The binder covered a patch of helix, strand edge and adjoining loops, where leucines lay among charged side chains. This surface belonged to the mannose-specific IIA component of a phosphotransferase system (PTS) from Selenomonadales, and the binder was a nanobody with three variable loops, CDR1 to CDR3.

Target sequence: MVGVLLTSHGELCKQLMESSAMIAGTAMQMRAVPLEKGENPEAYKERVRAALLELDTGAGVIVLVDVLGGTPYNTVGFLSRTADIQIITGMNLPMVLSLTLERDESSEICDLVEQVSAGARDGIKVLCRKNKEE

Starting nanobody: DVQLVESGGGLVQAGGSLRLSCAASGFTFSKYNMFWGRQAPGKGREWVSGISGNNRLTAYAKSVKGRFTISRDNAKNTLYLQMNNLKPEDTALYYCARQVLNITGKHYWGQGTQVTVSS

Modelled complex:
């Protein structure tokens, strides 16, 4: 099954997993590796490397990153040279929900990335009634 | 049945080297990432090193990085750990492990091979 790794500055990624688990149940093959305040980037890279090894069972790993740029993004980008990963930035709860509910043993990583990206955008709605007259 | 049989442990002086082996059977070895763990007396099990099924990714605990090298031979269904510059704190029962796919953080563990490093 395609693995899922969540990364962020601080505990955002862990909290997204917790919230997703409340809504959709605990996801298989999913881990969060938050960058700790003051953590050496090389030490963080080793923690991410270890998580990727635990998550990749032959189908690759989707890595969610909080924001483009910064240490989590740069770390995962560097590791993409040697690990079978696909990176999605701008991590949000719809992405994590989509990966919890829609990912199974038959899922292919390229198809999942498209589904999750679309689901992430579709999960953002603008609800403004006063702009709709009639 | 999944079986993991470790060998190559023994008594060695500090600064010495050992090479551990793990013979794997009962599953398609090349499909799985493999790991070494260790347990010193009275301590919990410690993650030591891991390697991907295709040999492209390796990782090491901070305490062993630069001294230990994990490798695998997919044709022989064998996992290796080359341990150099051994220290007394490396004394432990060393285990080979395979991931349990549907339970994050769970592993199938072997019986272990004892490594004892004397001063």
């Amino acid at each position: 099954m395609v693995g899922v790794l969540l990364t962020s500055h601080g505990e955002l990624c862990k909290q997204l997993m917790e919230s997703s688990a409340m809504i959709a149940g605990t996801a298989m093959q999913m881990r969060a590796v938050p960058l700790e305040k003051g953590e050496n980037p090389e030490a963080y890279k080793e923690r991410v490397r270890a998580a990727l090894l635990e998550l990749d069972t032959g189908a690759g790993v989707i890595v969610l990153v909080d924001v483009l740029g910064g240490t989590p993004y740069n770390t995962v980008g560097f590791l993409s040279r040697t690990a079978d990963i696909q990176i999605i930035t701008g991590m949000n709860l719809p992405m994590v929900l989509s990966l919890t509910l829609e990912r199974d043993e038959s899922s292919e990583i390229c198809d999942l990335v498209e589904q999750v990206s679309a689901g992430a955008r579709d999960g953002i709605k603008v609800l403004c009634r006063k702009n709709k007259e009639e | 049945d999944v079986q993991l049989v470790e060998s190559g442990g023994g008594l060695v002086q500090a600064g010495g080297s050992l090479r551990l082996s793990c013979a794997a059977s009962g599953f398609t070895f090349s499909k799985y990432n493999m790991f070494w763990g260790r347990q010193a007396p009275g301590k919990g099990r410690e993650w030591v090193s891991g390697i991907s099924g295709n040999n492209r990714l390796t990782a090491y605990a901070k305490s062993v990085k630069g001294r230990f090298t994990i490798s695998r031979d997919n044709a022989k269904n064998t996992l290796y750990l080359q341990m150099n510059n051994l220290k007394p704190e490396d004394t432990a029962l060393y285990y080979c492990a395979r991931q349990v796919l549907n339970i994050t953080g769970k592993h199938y563990w072997g019986q272990g091979t004892q490594v004892t490093v004397s001063s």

All structures were computed, and each mutation's effect was inferred from the modelled interface rather than measured. Numbering ran sequentially along each chain, not by an antibody scheme, and every mutation was in the binder.

At the start, the binder's CDR1, CDR2 and nearby framework lay along the target helix from Glu46 to Leu55, while CDR3 met the target's Glu54 and Thr57.

## Candidate 1: Thr104 to Val

Thr104, in CDR3, only grazed the target's Gln29, Met30 and Arg31. With valine in its place, predicted affinity rose, and the mutation was kept. Val104 packed against the target's Gln29, Arg31 and Leu55, although the binder's Arg56 lost a hydrogen bond to the target backbone at Arg81. Trading a hydroxyl for a methyl probably suited the leucine and the aliphatic stems around it.

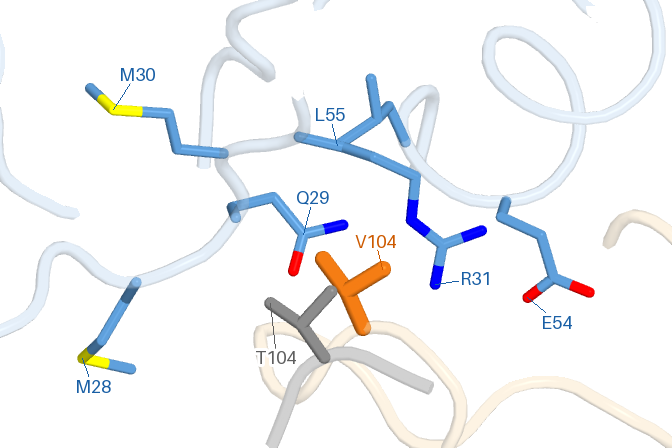
Thr104 to Val, with the old side chain gray, the new one orange and target residues, including Gln29, Arg31 and Leu55, blue. Only one of the repeated predictions is pictured each time, with dashes for its possible hydrogen bonds; only those that persist from model to model count as bonds in the text.

## Candidate 2: Ala59 to Leu and Gln99 to Tyr

Ala59, in CDR2, rested on the target's Arg49 and Ala50, while Gln99, in CDR3, hydrogen-bonded to the target backbone at Glu54. The modelled interaction became much weaker, and the binder could not be reliably placed. Either larger side chain may have crowded the helix.

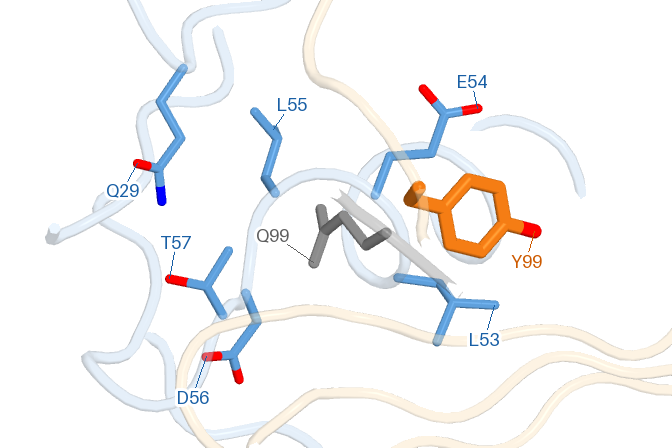
Gln99 to Tyr beside target Glu54 and Thr57.

## Candidate 3: Val104 to Leu

Val104 lay against the target's Gln29, Arg31 and Leu55. Lengthening it lowered predicted affinity, so valine stayed. Leu104 contacted the target's Arg31, Glu54 and Leu55, and its backbone bonded to target Gln29, while the binder's Ile103 lost its own backbone bond to that residue. Binder Arg56 regained its hydrogen bond. Fitting leucine may have required a costly adjustment of the loop.

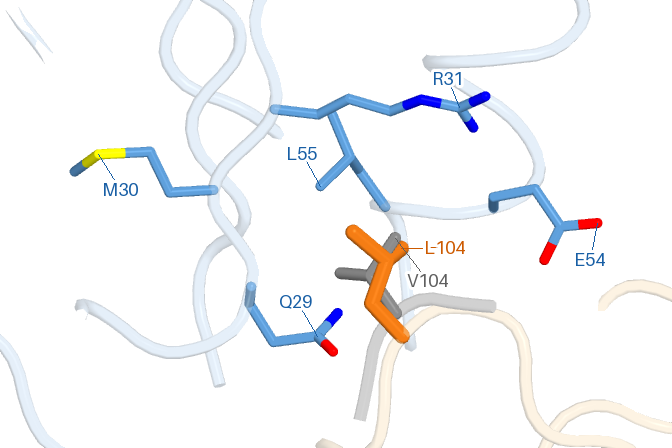
Val104 to Leu near target Gln29, Arg31 and Leu55.

## Candidate 4: Gly53 to Arg

Gly53, in CDR2, had no consistent contact with the target. Arginine strengthened the modelled interaction and joined Val104 in the best design so far. It formed a salt bridge with Asp56 in the target loop following the helix, the likely source of the gain.

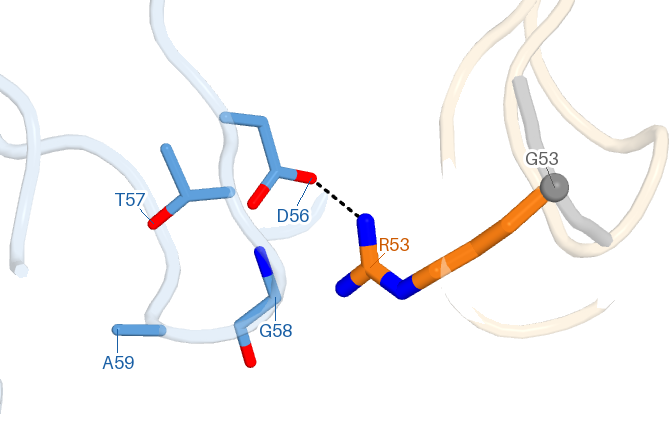
Gly53 to Arg by target Asp56, Thr57 and Gly58.

## Candidate 5: Arg53 to Lys and Thr58 to Ser

Arg53 paired with the target's Asp56, and Thr58, also in CDR2, brushed the target's Arg49 and Leu53. Predicted affinity fell sharply. Lys53 made no salt bridge and merely skimmed target Gly58, while the backbone of Ser58 bonded to target Arg49. Positive charge alone may not have replaced arginine's reach, though Ser58 could have shared the blame.

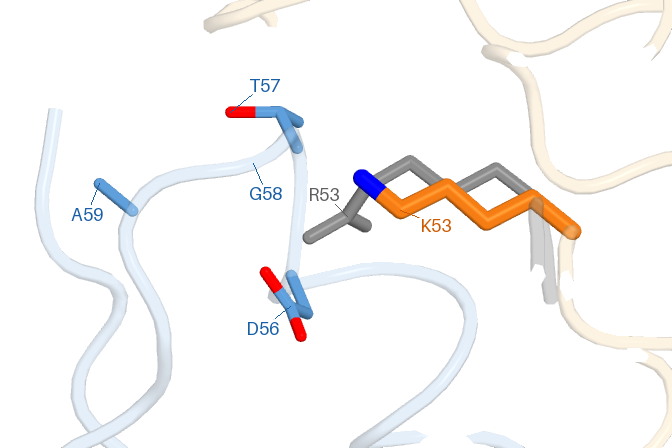
Arg53 to Lys beside target Asp56 and Gly58.

## Candidate 6: Ala59 to Tyr

Ala59 sat against the target helix at Arg49 and Ala50. Tyrosine made the modelled interaction far weaker and left no dependable pose. A site that fitted a methyl group probably lacked room for an aromatic ring.

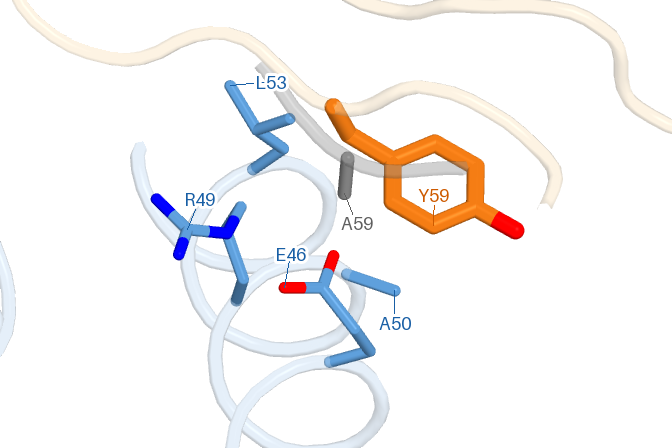
Ala59 to Tyr with target Arg49, Ala50 and Leu53.

## Candidate 7: Ser52 to Ala and Leu57 to Ile

In CDR2, Ser52 lightly touched the target's Leu53, and Leu57 packed against the target's Arg49 and Leu53. Together the mutations reduced predicted affinity. Ala52 remained peripheral, while Ile57 kept leucine's partners and added the target's Thr82 and Ala83. These contacts did not explain the decline.

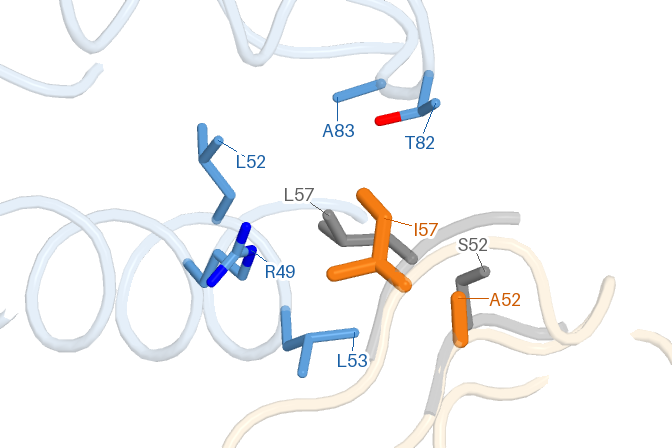
Leu57 to Ile and Ser52 to Ala near target Arg49, Leu53 and Thr82.

## Candidate 8: Gly105 to Ile

Gly105, in CDR3, made only glancing contact with the target's Arg31 and Glu54. A steep fall in predicted affinity followed, and the binder's position became uncertain. The loop may have needed glycine's small size or backbone freedom.

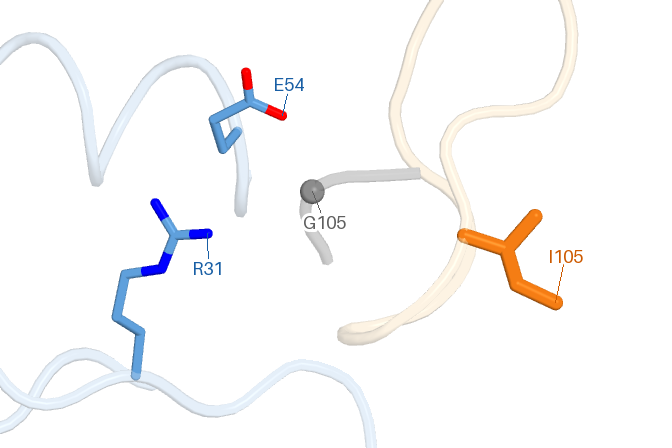
Gly105 to Ile, overlaid on the earlier design's pose, with target Arg31 and Glu54.

## Candidate 9: Asn102 to Ile

Asn102, in CDR3, leaned on the target's Met1 and hydrogen-bonded to its Glu105. The modelled interaction weakened greatly, with no trustworthy arrangement of the chains. Isoleucine's side chain could not donate that hydrogen bond, which plausibly contributed.

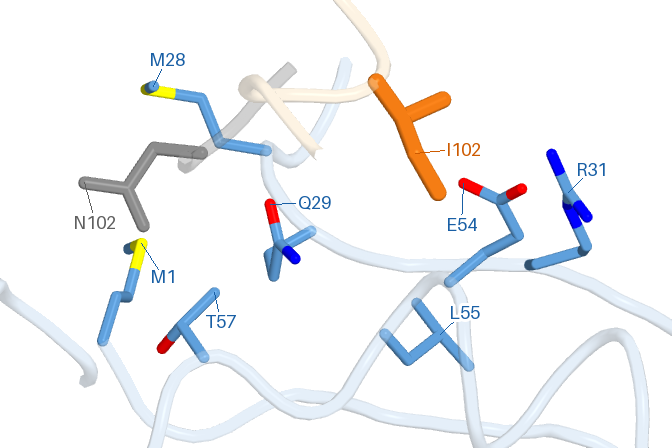
Asn102 to Ile, overlaid on the earlier design's pose, with target Met1, Gln29 and Thr57.

## Candidate 10: Leu57 to Gly

Leu57 covered the target's Arg49 and Leu53. Without its side chain, predicted affinity dropped a long way. Gly57 scarcely reached target Leu53, so lost hydrophobic packing was the likely cause, perhaps along with a looser CDR2.

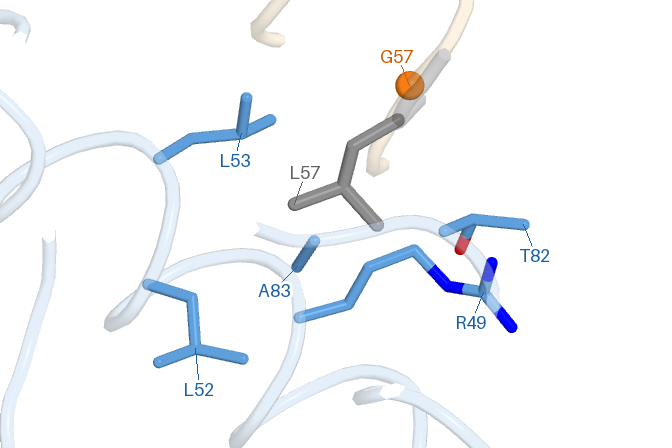
Leu57 to Gly beside target Arg49, Leu52 and Leu53.

## Candidate 11: Arg56 to Pro and Gln99 to Ser

In the best design so far, Arg56 of CDR2 and Gln99 hydrogen-bonded to the target backbone at Arg81 and Glu54, respectively. The double mutation gave a much weaker modelled interaction and no reliable pose. Proline lacked a donor and serine may have been too short, but their effects could not be separated.

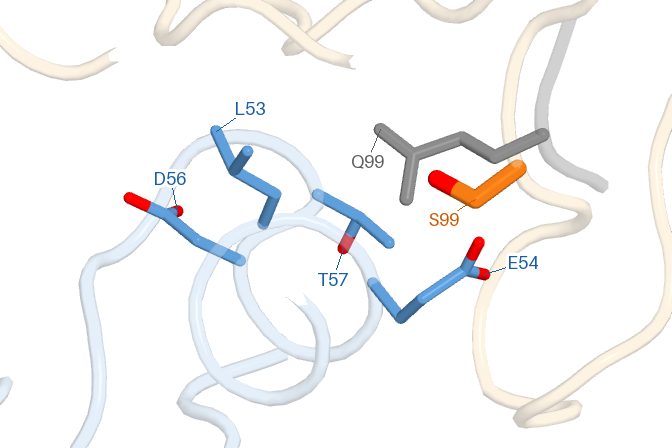
Gln99 to Ser near target Glu54 and Thr57.

## Candidate 12: Arg53 to Ser

Arg53 held the salt bridge to the target's Asp56. Predicted affinity fell with serine, which found no lasting partner on the target. This single mutation supported the inference that the bridge was useful.

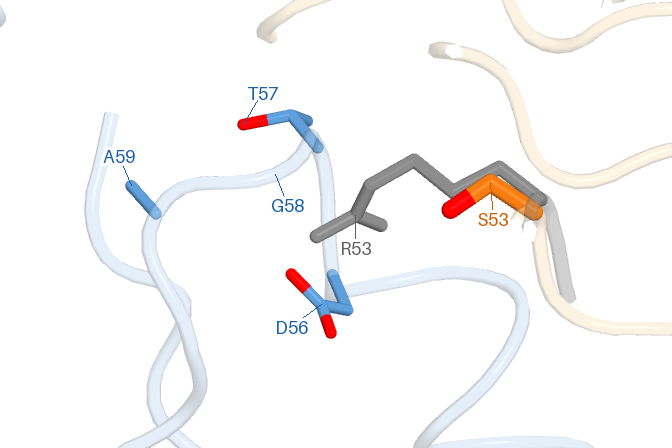
Arg53 to Ser with target Asp56, Thr57 and Gly58.

## Candidate 13: Asn102 to Asp

Asn102 touched the target's Met1 and bonded to its Glu105. Aspartate, though similar in shape, weakened the modelled interaction. It packed against target Gln29 instead, and the binder's Gln99 gained contact with target Thr57. Like isoleucine, it had no side-chain donor, and the glutamate may also have repelled it.

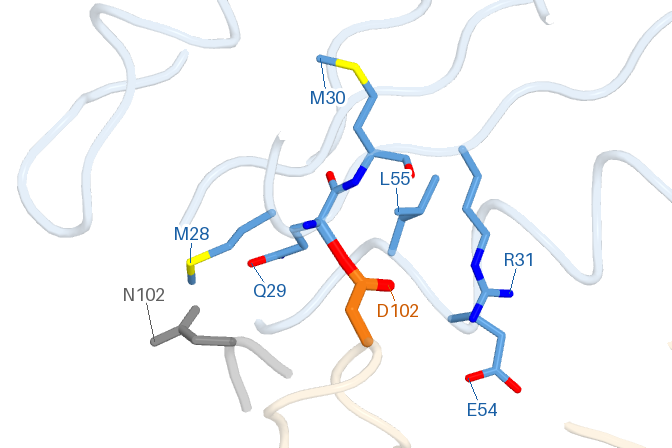
Asn102 to Asp, with the old binder overlaid on the new pose, near target Gln29 and Arg31.

## Candidate 14: Phe35 to Val

Phe35, in CDR1, lay on the target's Leu53 and Glu54. Predicted affinity plunged, and the complex could not be modelled with confidence. Valine was probably too small to fill the ring's place against the helix.

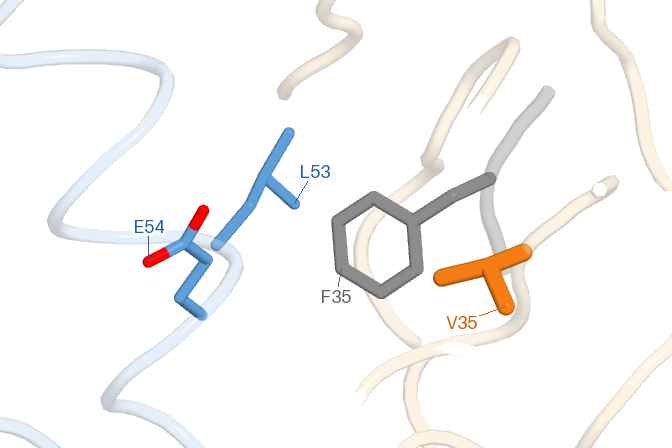
Phe35 to Val beside target Leu53 and Glu54.

## Candidate 15: Ile51 to Val and Ala59 to Glu

Ile51, in CDR2, just reached the target's Leu53, while Ala59 fitted against the target's Arg49 and Ala50. The result was a far weaker modelled interaction with no settled pose. Glutamate may have been too large despite the nearby arginine, although Val51 could also have mattered.

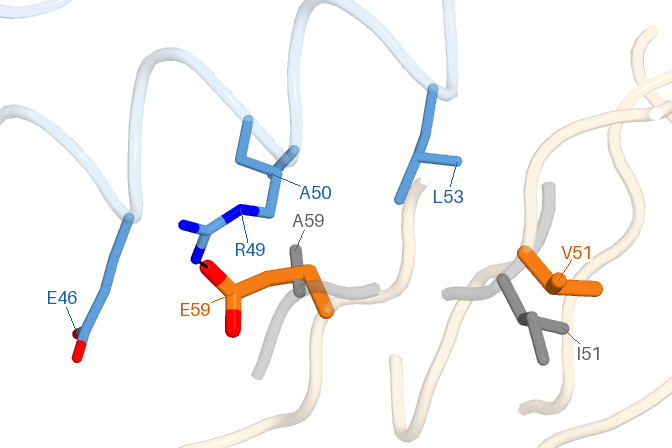
Ala59 to Glu and Ile51 to Val with target Glu46, Arg49 and Leu53.

## Candidate 16: Arg53 to Thr and Leu57 to Val

Arg53 bridged to the target's Asp56, and Leu57 rested on the target's Arg49 and Leu53. Shortening both brought a large fall in predicted affinity. Thr53 made no stable contact, whereas Val57 kept leucine's partners and added target Thr82. Elsewhere, binder Gln99 gained packing with target Glu54, and binder Tyr60 lost its backbone bond to target Glu46. The missing salt bridge probably explained part of the loss.

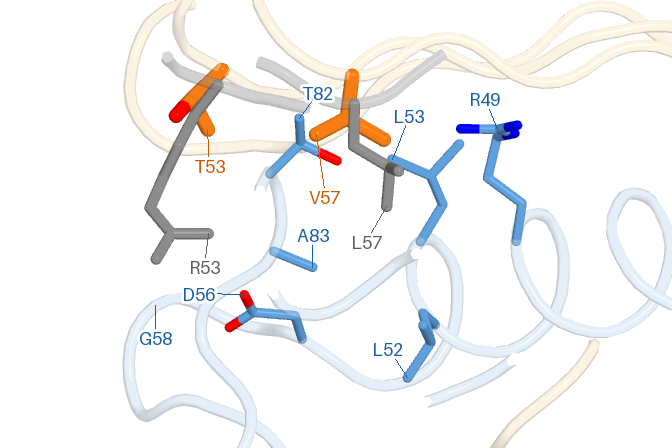
Leu57 to Val and Arg53 to Thr near target Arg49, Leu53 and Asp56.

## Candidate 17: Ile103 to Gln and Val104 to Leu

In CDR3, the backbone of Ile103 bonded to the target's Gln29, and Val104 packed against the target's Gln29, Arg31 and Leu55. The modelled interaction grew stronger, and both mutations were carried forward. Gln103 only grazed target Gln29, while Leu104 took over the backbone bond, kept valine's partners and added target Glu54. Leucine had been unfavorable beside Ile103, so glutamine may have helped the loop accommodate it, but Gln103 was never tested alone.

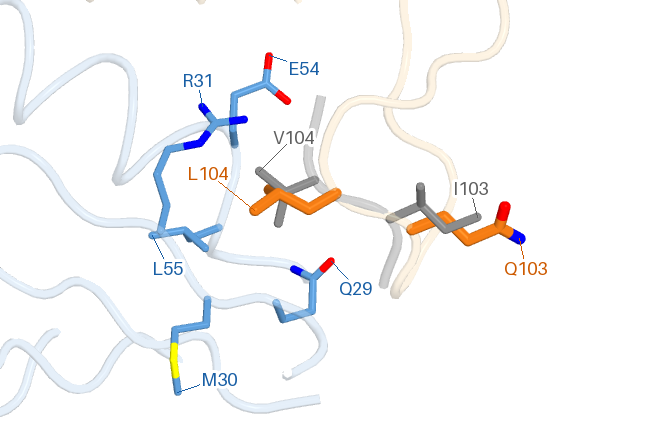
Val104 to Leu and Ile103 to Gln with target Gln29, Arg31, Glu54 and Leu55.

## Candidate 18: Asn33 to Arg

Asn33, in CDR1, hydrogen-bonded to the target backbone at Leu53 and Asp56. With arginine, predicted affinity fell steeply, and no credible pose emerged. The long side chain probably could not fit where the compact amide had met the end of the helix.

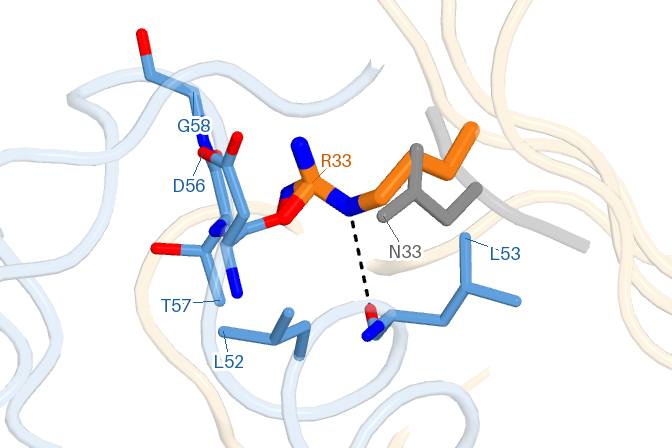
Asn33 to Arg beside target Leu53, Asp56 and Thr57.

## The final design and what the predictions favored

Candidate 17 was the best overall, with a confidently modelled interface and predicted affinity far above that of the start. Its net mutations were Gly53 to Arg, Ile103 to Gln and Thr104 to Leu.

Final nanobody: DVQLVESGGGLVQAGGSLRLSCAASGFTFSKYNMFWGRQAPGKGREWVSGISRNNRLTAYAKSVKGRFTISRDNAKNTLYLQMNNLKPEDTALYYCARQVLNQLGKHYWGQGTQVTVSS

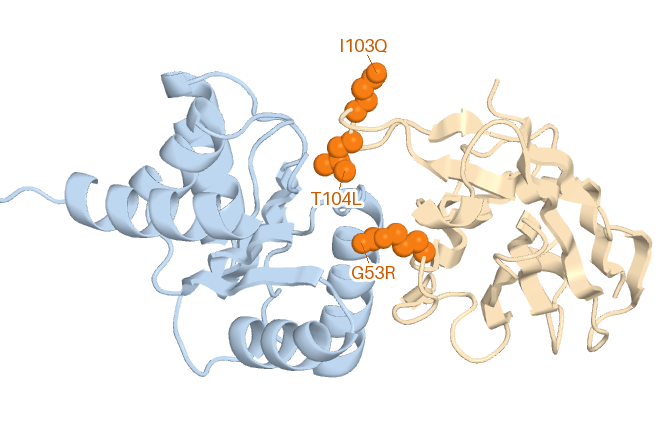
The final complex, with the target pale blue, the binder pale orange and side chains that differed from the start as orange spheres.

The predictions favored close hydrophobic cover of the target helix around Ala50 and Leu53. On the binder, this meant an aromatic ring at position 35, leucine at 57 and a small alanine at 59. Binder position 104 did best with an aliphatic side chain against the target's Arg31 and Leu55: valine when its neighbor was Ile103 or, better, leucine together with Gln103.

Around this core, they favored polar groups of matching reach: binder Arg53 for the target's Asp56, binder Asn102 for its Glu105, and binder Asn33 for the backbone at the helix end. The binder's Gln99 probably served similarly, though it was only mutated alongside other residues. Its Trp47, Tyr60, Lys65, Leu101 and His107 also contacted the target but were never varied.

The changes to avoid, by these predictions, were added bulk at binder positions 33, 59 and 105, stripping down the side chains at 35 and 57, and giving up the arginine at 53 or the amide at 102. Even conservative exchanges could lower predicted affinity, and extra contacts did not by themselves make the modelled interaction stronger.